# Mutating a minibinder against a Sen15 domain protein

The target is a tRNA-splicing endonuclease subunit Sen15 domain-containing protein from Glomeromycetes, possibly a single domain of it: MRTMNVISALEQITPFCEKYPQSATHLSQVYLDLTKAKAWKEVKVIEIEPLQRCVIFGNANTETETQIIVPCSSSESWSIERITLLFSSLQSFLNKPSYKSVTLAITFPDSTVVYYKVHEGIVPPTNNCVG

The starting design is a 94-residue minibinder: GRRRLEILFSKARARRRRRDDDDARAYRRLRIDLYDDGLYLYIYASADDGDVDFVFTLSAEDFNGADVSVEYDPETNILYIYNGGKRVKFTLRR

Backbone model:
Amino acid sequence: MRTMNVISALEQITPFCEKYPQSATHLSQVYLDLTKAKAWKEVKVIEIEPLQRCVIFGNANTETETQIIVPCSSSESWSIERITLLFSSLQSFLNKPSYKSVTLAITFPDSTVVYYKVHEGIVPPTNNCVG
Amino acid sequence: GRRRLEILFSKARARRRRRDDDDARAYRRLRIDLYDDGLYLYIYASADDGDVDFVFTLSAEDFNGADVSVEYDPETNILYIYNGGKRVKFTLRR
Repeated sequence: MRTMNVISALEQITPFCEKYPQSATHLSQVYLDLTKAKAWKEVKVIEIEPLQRCVIFGNANTETETQIIVPCSSSESWSIERITLLFSSLQSFLNKPSYKSVTLAITFPDSTVVYYKVHEGIVPPTNNCVG
Repeated sequence: GRRRLEILFSKARARRRRRDDDDARAYRRLRIDLYDDGLYLYIYASADDGDVDFVFTLSAEDFNGADVSVEYDPETNILYIYNGGKRVKFTLRR
């Protein structure tokens, strides 16, 4: 009996989907994946007008740091220029320079979502080179 | 473990207008390191070992058990990353 929870979640993002209809499917798929499949809390949709798209702010249940998720289509290509614009637009719009990464949420036609974290600058692997 | 793959692509697809040899970004060098916690893509502004423009961390739920492969098309400058049968495209030129 969780059909109402899905409907309620989709209703929260309907205004953003109506404003940016080209990305509505990706936004909806990622929003549901985060709120229902991964059970994230405090998930917010934020529109970034210079990018003509919405992003999602939220926290995984086991983490305290806010993550910035960018819903995308699997057919979409990212370039160095677009990624640079993404970081500069987010920093300027949010006025919070403390984050150094975003996560691309790539949606596929079979409703699968895969997450790729993108860092600006050099970041060592977390599975530590010290053996 | 750790595995490393390095791909050098030196051909700018710039359009061509010009012959000033410092007017466009000519190419990128791509280095890929595979670790237990992800695949790390290091993309450089030039062919030398100088500055790194971006590092990509690829974290997927089943990454450690999934087939991961990388394919680069020099004619389009598109990097294809396959992860468990899912394909993602990155354009590596300006």

The site combines strands, a helix and loops. From the binder's fourth strand, F54 rests on the target's I80, and F56 on its I83 and V118. From the seventh, K86 forms a salt bridge with target D110, V88 lies against target I106 and Y116, and F90 and T91 meet target W78.

All structures and binding outcomes here are computational predictions, and none comes from an experiment. Each candidate is compared with the reference, the best design so far, which changes only when a candidate outperforms it.

## R28L + F56D

R28L + F56D is predicted to bind worse than the starting design. Binder R28 has no steady contact, while F56 covers target I83 and V118. The candidate cannot be placed reliably. A carboxylate probably suits this hydrophobic patch poorly, though the two mutations are not separated.

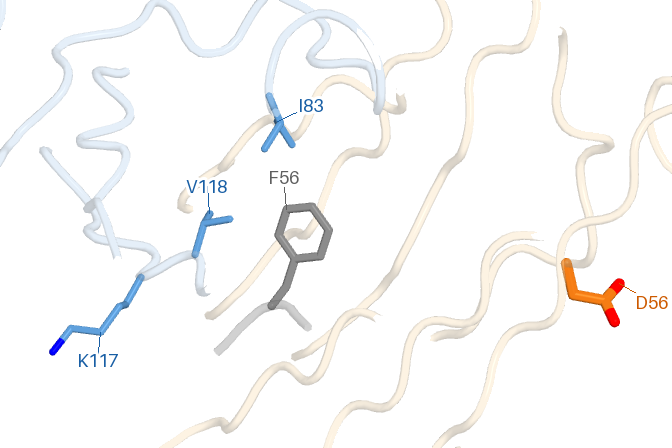
F56D, overlaid on the earlier pose near target I83, K117 and V118, with the old side chain gray, the new one orange and target residues blue. These views use one predicted model apiece and draw its polar contacts as dashes; the text counts only contacts that most of the models share.

## F90Y

F90Y underperforms in silico. The binder's phenylalanine lies against target W78, and with tyrosine the pose becomes uncertain. The only addition is a hydroxyl, which may lack room or a hydrogen-bond partner.

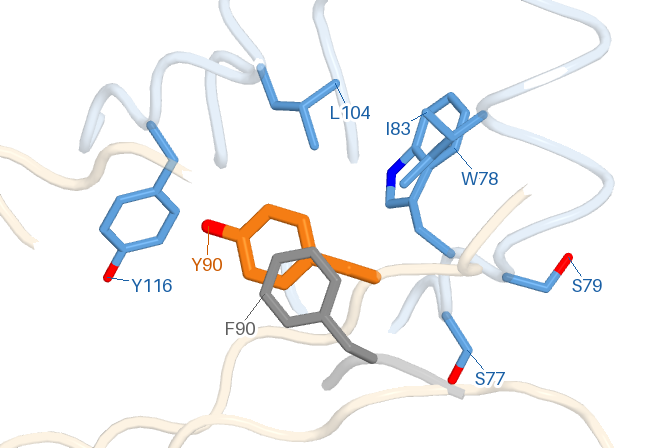
F90Y, overlaid on the earlier pose near target W78, I83 and L104.

## F56E

F56E is computed to be unfavorable. Glutamate replaces the ring covering target I83 and V118, and no dependable pose emerges. A single acidic substitution is thus enough to do harm, likely because burying a charge among nonpolar side chains costs it its hydration.

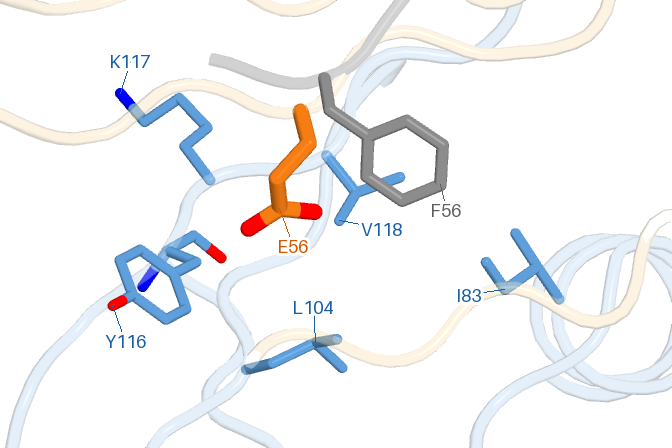
F56E, overlaid on the earlier pose near target I83, Y116 and V118.

## Y42I + K89L

By the model, Y42I + K89L is less likely to bind. In the reference, binder Y42 grazes target I122, V123 and P125, and K89 touches target S75 and hydrogen-bonds to its backbone. The candidate's placement is uncertain. Leucine's side chain cannot donate a hydrogen bond, but losing the tyrosine could matter as much.

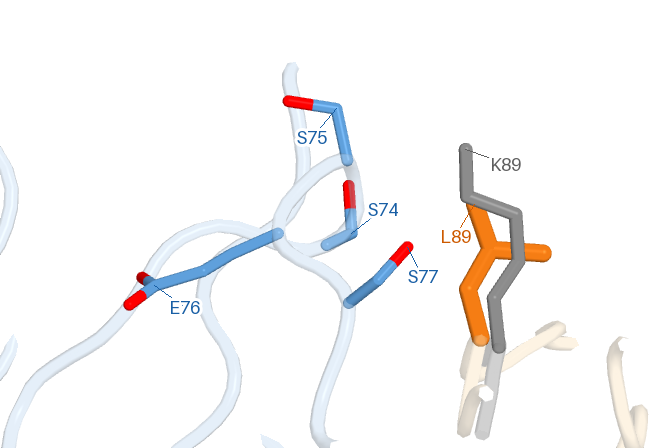
K89L beside target S74, S75, E76 and S77.

## D37L

D37L performs about as well as the reference in silico. This binder loop residue has no steady target contact to lose. The leucine candidate lacks a reliable pose, however, so the tie says little about its interface.

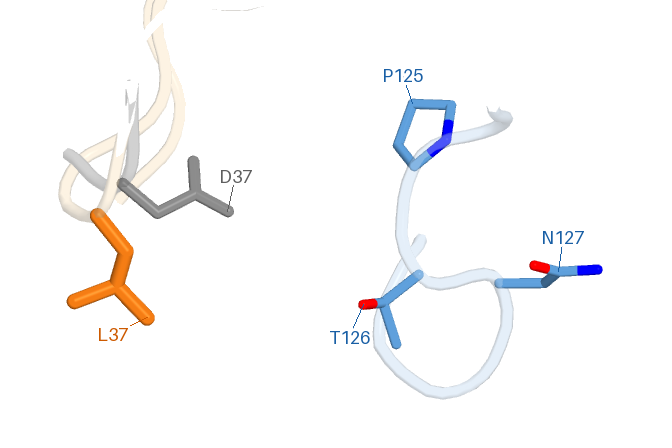
D37L near target P125, T126 and N127.

## D36N

Predicted binding is essentially unchanged by D36N. Neither aspartate nor asparagine consistently reaches the target from this binder loop, so removing the charge appears to matter little.

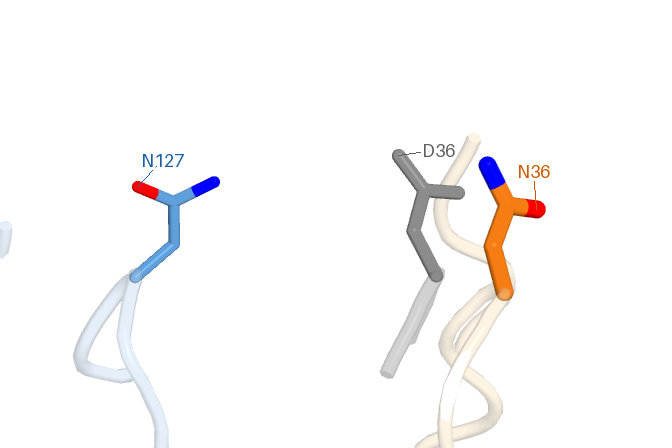
D36N near target N127.

## T91D

T91D is predicted to bind more tightly and becomes the reference. Both residues rest on target S79 and form a main-chain hydrogen bond with target W78. Elsewhere, binder F56 gains contact with target E120, and binder K86 trades packing against target T112 for a hydrogen bond to it. A short, polar side chain plausibly suits this serine-rich loop, but the unchanged local contacts do not explain aspartate's advantage.

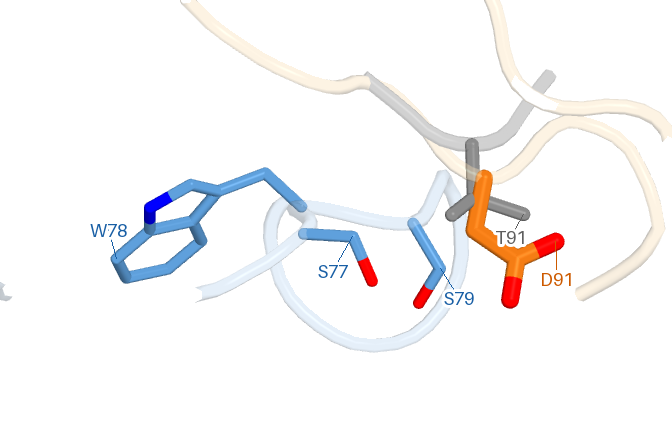
T91D beside target S77, W78 and S79.

## F54W

F54W is computed to be roughly neutral. Binder F54 touches target I80, and the larger indole also reaches target T84 and E120. Meanwhile, binder L58 loses contact with target V118, which may offset the added coverage.

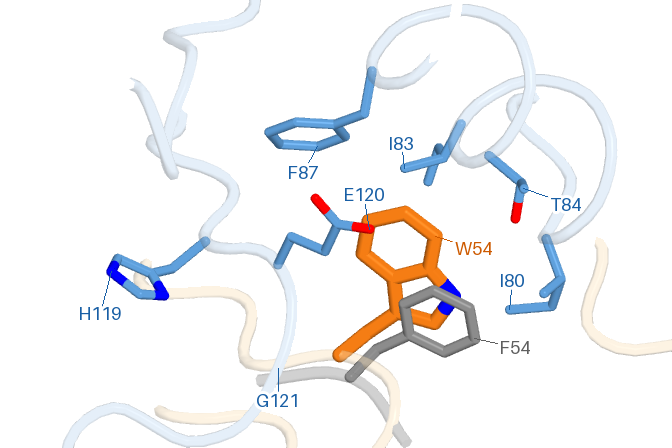
F54W near target I80, T84 and E120, with the old binder overlaid on the new pose.

## F90I

The model predicts weaker binding for F90I. In the current reference, binder F90 lies against both W78 and I83 of the target, whereas isoleucine only brushes W78. Together with F90Y, this suggests that the pocket prefers a flat, wholly nonpolar ring.

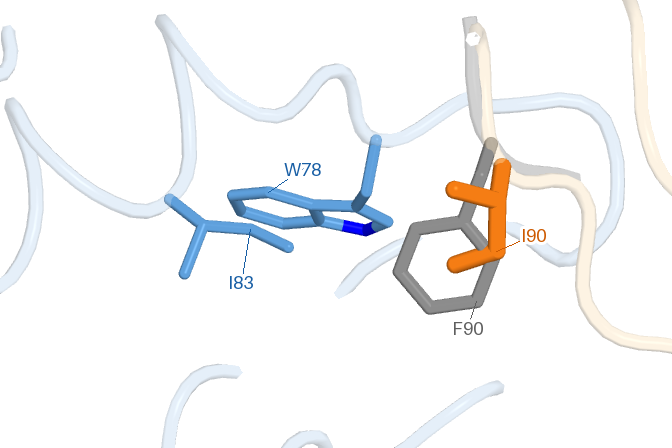
F90I beside target W78 and I83.

## D37G

D37G makes little difference to predicted binding. In this reference, binder D37 touches target P125 and hydrogen-bonds to target T126, including its backbone. Glycine gives up these contacts, and binder F56 and L58 lose target E120 and V118, respectively. The loop's hydrogen bonds may be worth little because water can replace them.

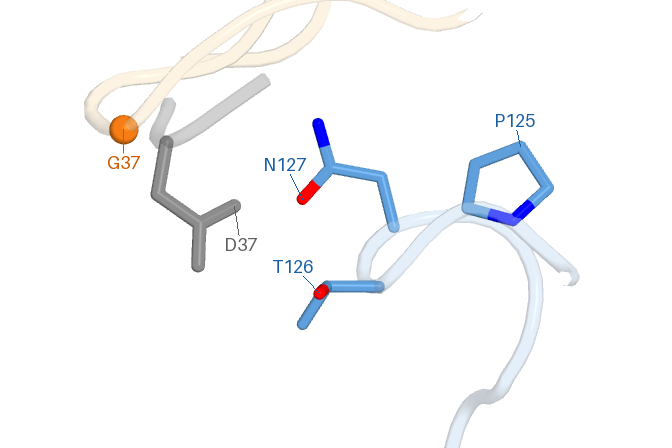
D37G near target P125, T126 and N127.

## D91F

D91F is far less likely to bind, by the model. Aspartate sits against target S79, its backbone bonded to target W78, but phenylalanine yields no trustworthy pose. A bulky, nonpolar ring may be hard to accommodate where the two backbones approach so closely.

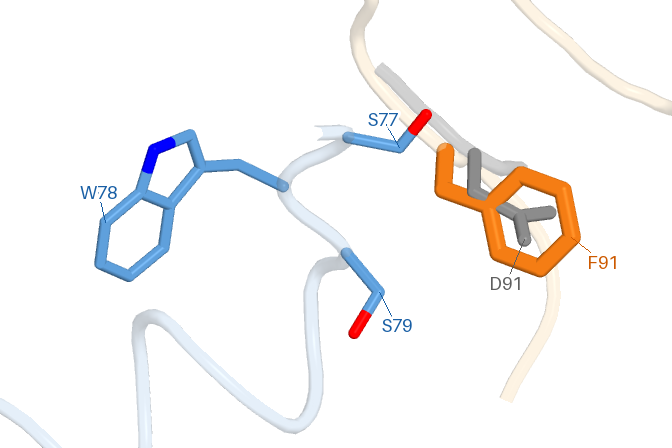
D91F beside target S77, W78 and S79.

## F56I + D62E

F56I + D62E outperforms the reference in silico and replaces it. Binder F56 touches target I83 and E120, while I56 lies against target Y116 and V118. Binder D62 has no steady contact, but the longer E62 reaches target Y115, resting on it and hydrogen-bonding to its backbone.

The pose also shifts. Binder D53 gains a main-chain hydrogen bond with target G121, and binder F54 picks up target I83 and T84. Binder V55 and L58 stop packing on target G121 and V118, respectively, and binder S59 loses its main-chain bond to target K117. Unlike the acidic replacements, isoleucine keeps position 56 hydrophobic, but neither mutation can be credited alone.

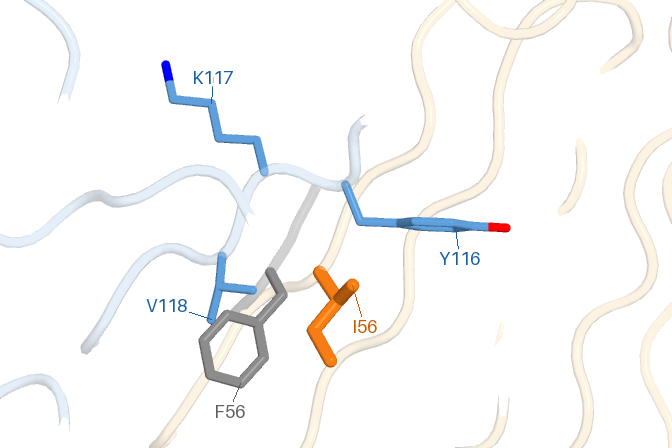
F56I near target Y116, K117 and V118, with the old binder overlaid on the new pose.

## Y35R

Y35R is computed to be favorable and is carried forward. By this stage, binder Y35 has no steady target contact. Arginine skims target T126 and N128, and binder F54 gains contact with target V118. A flexible, polar side chain may suit this polar loop, although such light contacts do not fully explain the gain.

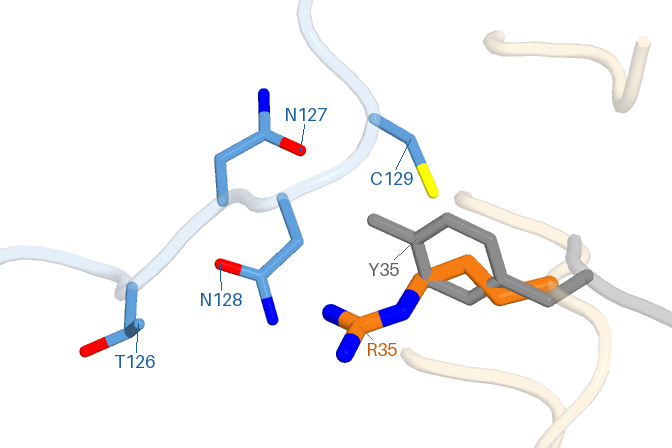
Y35R near target T126, N127 and N128.

## R13S + V88L

R13S + V88L is predicted to bind about as well as the reference. Binder position 13 has no steady contact in either form, and L88 covers target I106 and Y116 just as valine does. Binder K89 gains target S77 and binder F90 gains target I83, while D91 loses a main-chain bond to target I80. The hydrophobic patch seems to accept either aliphatic residue.

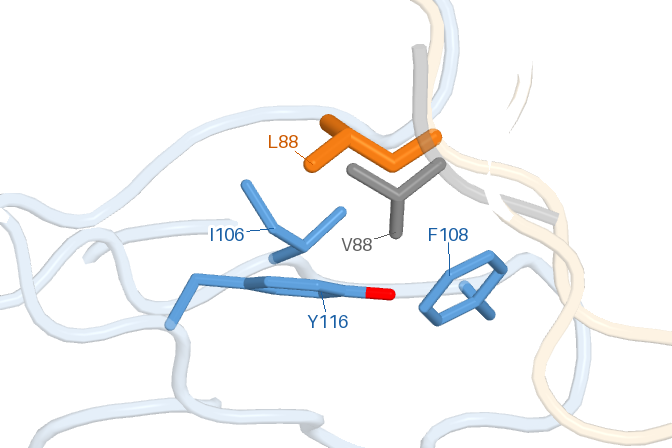
V88L beside target I106, F108 and Y116.

## R4V + D91L

R4V + D91L underperforms by a wide margin in silico. Valine loses binder R4's faint contact with target N127. L91 still touches target S79 and keeps the main-chain bonds to target W78 and I80. Binder F90 gains target L104, and binder Y42 loses target P125. These modest changes do not account for so large a drop. As with D91F, a larger hydrophobic residue may be unwelcome at 91, but R4V could contribute.

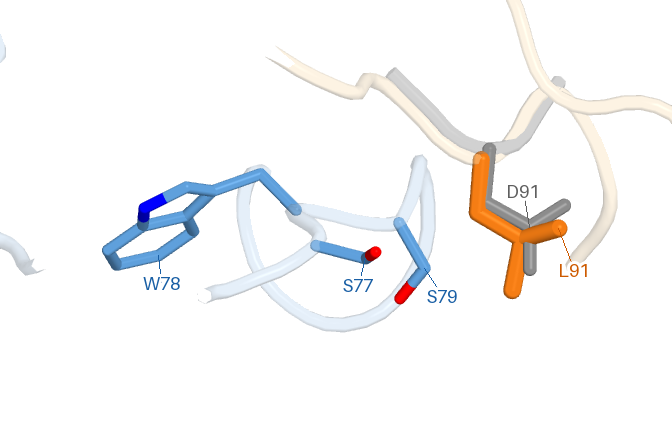
D91L beside target S77, W78 and S79.

## D51E + K86G

Much weaker binding is predicted for D51E + K86G. Binder K86 lays its hydrocarbon stem against target F108 and T112 and pairs its charge with target D110. Glycine retains only a glancing contact with F108. Binder E51 loses aspartate's light touch on target I122, while binder K89 gains target S77. Removing the lysine is the likelier cause, especially as glycine can destabilize a strand, but it is not tested alone.

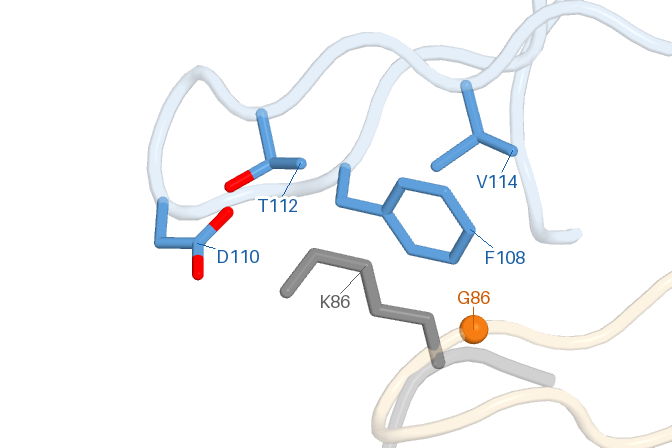
K86G near target F108, D110 and T112.

## R4K

R4K is predicted to bind worse. Lysine keeps the charge but loses arginine's marginal contact with target N127. Binder Y42 loses target P125, as it does in the candidate containing R4V. Binder E62 exchanges its hydrogen bond to the backbone of target Y115 for a salt bridge with target K38. Arginine may therefore help indirectly, by supporting the binder's shape or placement.

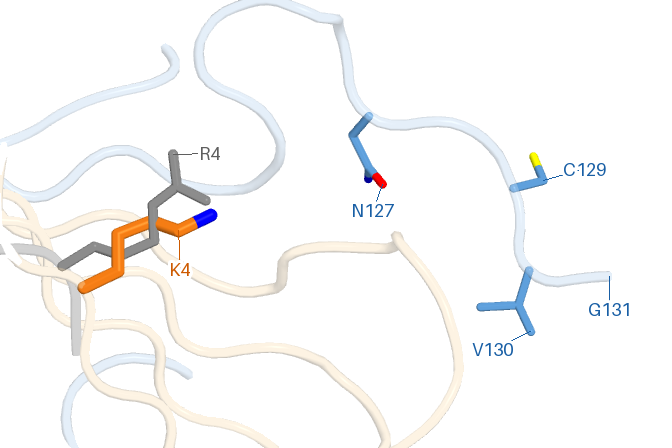
R4K near target N127, C129 and V130.

## E62L

E62L is computed to be strongly unfavorable. Leucine still rests on target Y115 but cannot accept the hydrogen bond from its backbone. This single mutation suggests that the polar interaction matters more than covering the tyrosine, consistent with aspartate being too short to make it steadily.

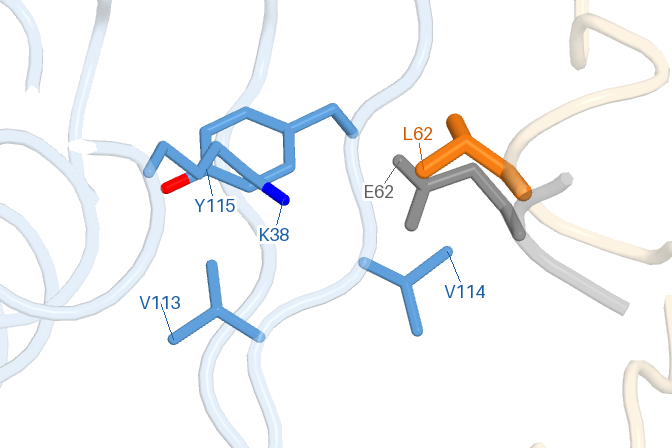
E62L near target K38, V114 and Y115.

## The resulting design

The best design carries Y35R + F56I + D62E + T91D. It is predicted to bind far better than the starting design, and its interface is modelled with confidence.

Its sequence is: GRRRLEILFSKARARRRRRDDDDARAYRRLRIDLRDDGLYLYIYASADDGDVDFVITLSAEEFNGADVSVEYDPETNILYIYNGGKRVKFDLRR

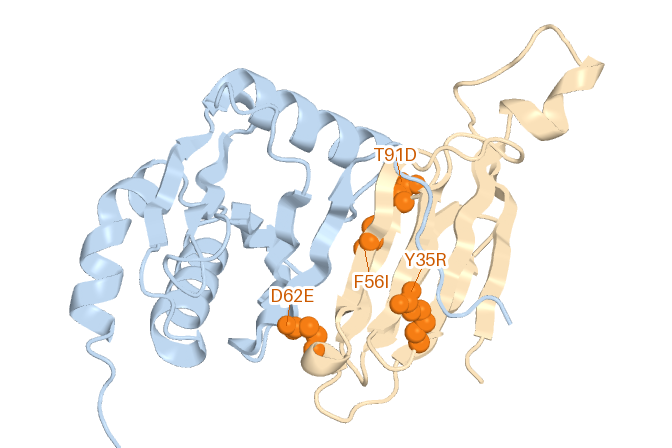
The final complex, with the target pale blue, the binder pale orange and side chains that differ from the start as orange spheres.

## What the target wants from a binder

The predictions favor two binder strands that combine backbone pairing with hydrophobic packing. On one, D53, V55 and T57 bond to the main chain of target G121, H119 and K117. Between them, position 54 takes an aromatic ring, phenylalanine or tryptophan, and 56 takes a hydrophobic side chain, with isoleucine facing target Y116 and V118 in the best design. Just beyond, glutamate at 62 reaches the backbone of target Y115.

On the other strand, the model favors lysine at 86 beside target F108 and D110, valine or leucine at 88 over target I106 and Y116, and phenylalanine at 90 against target W78. Position 91 does best with a short, polar residue, aspartate above threonine. At the periphery, arginine is preferred at 4 and 35, while loop positions 36 and 37 appear tolerant.

The changes to avoid, according to the model, are acidic residues at 56, tyrosine or isoleucine at 90, bulky hydrophobic residues at 91, leucine at 62 and lysine at 4. Removing K86, Y42 or K89 also looks risky, though that evidence comes only from paired mutations.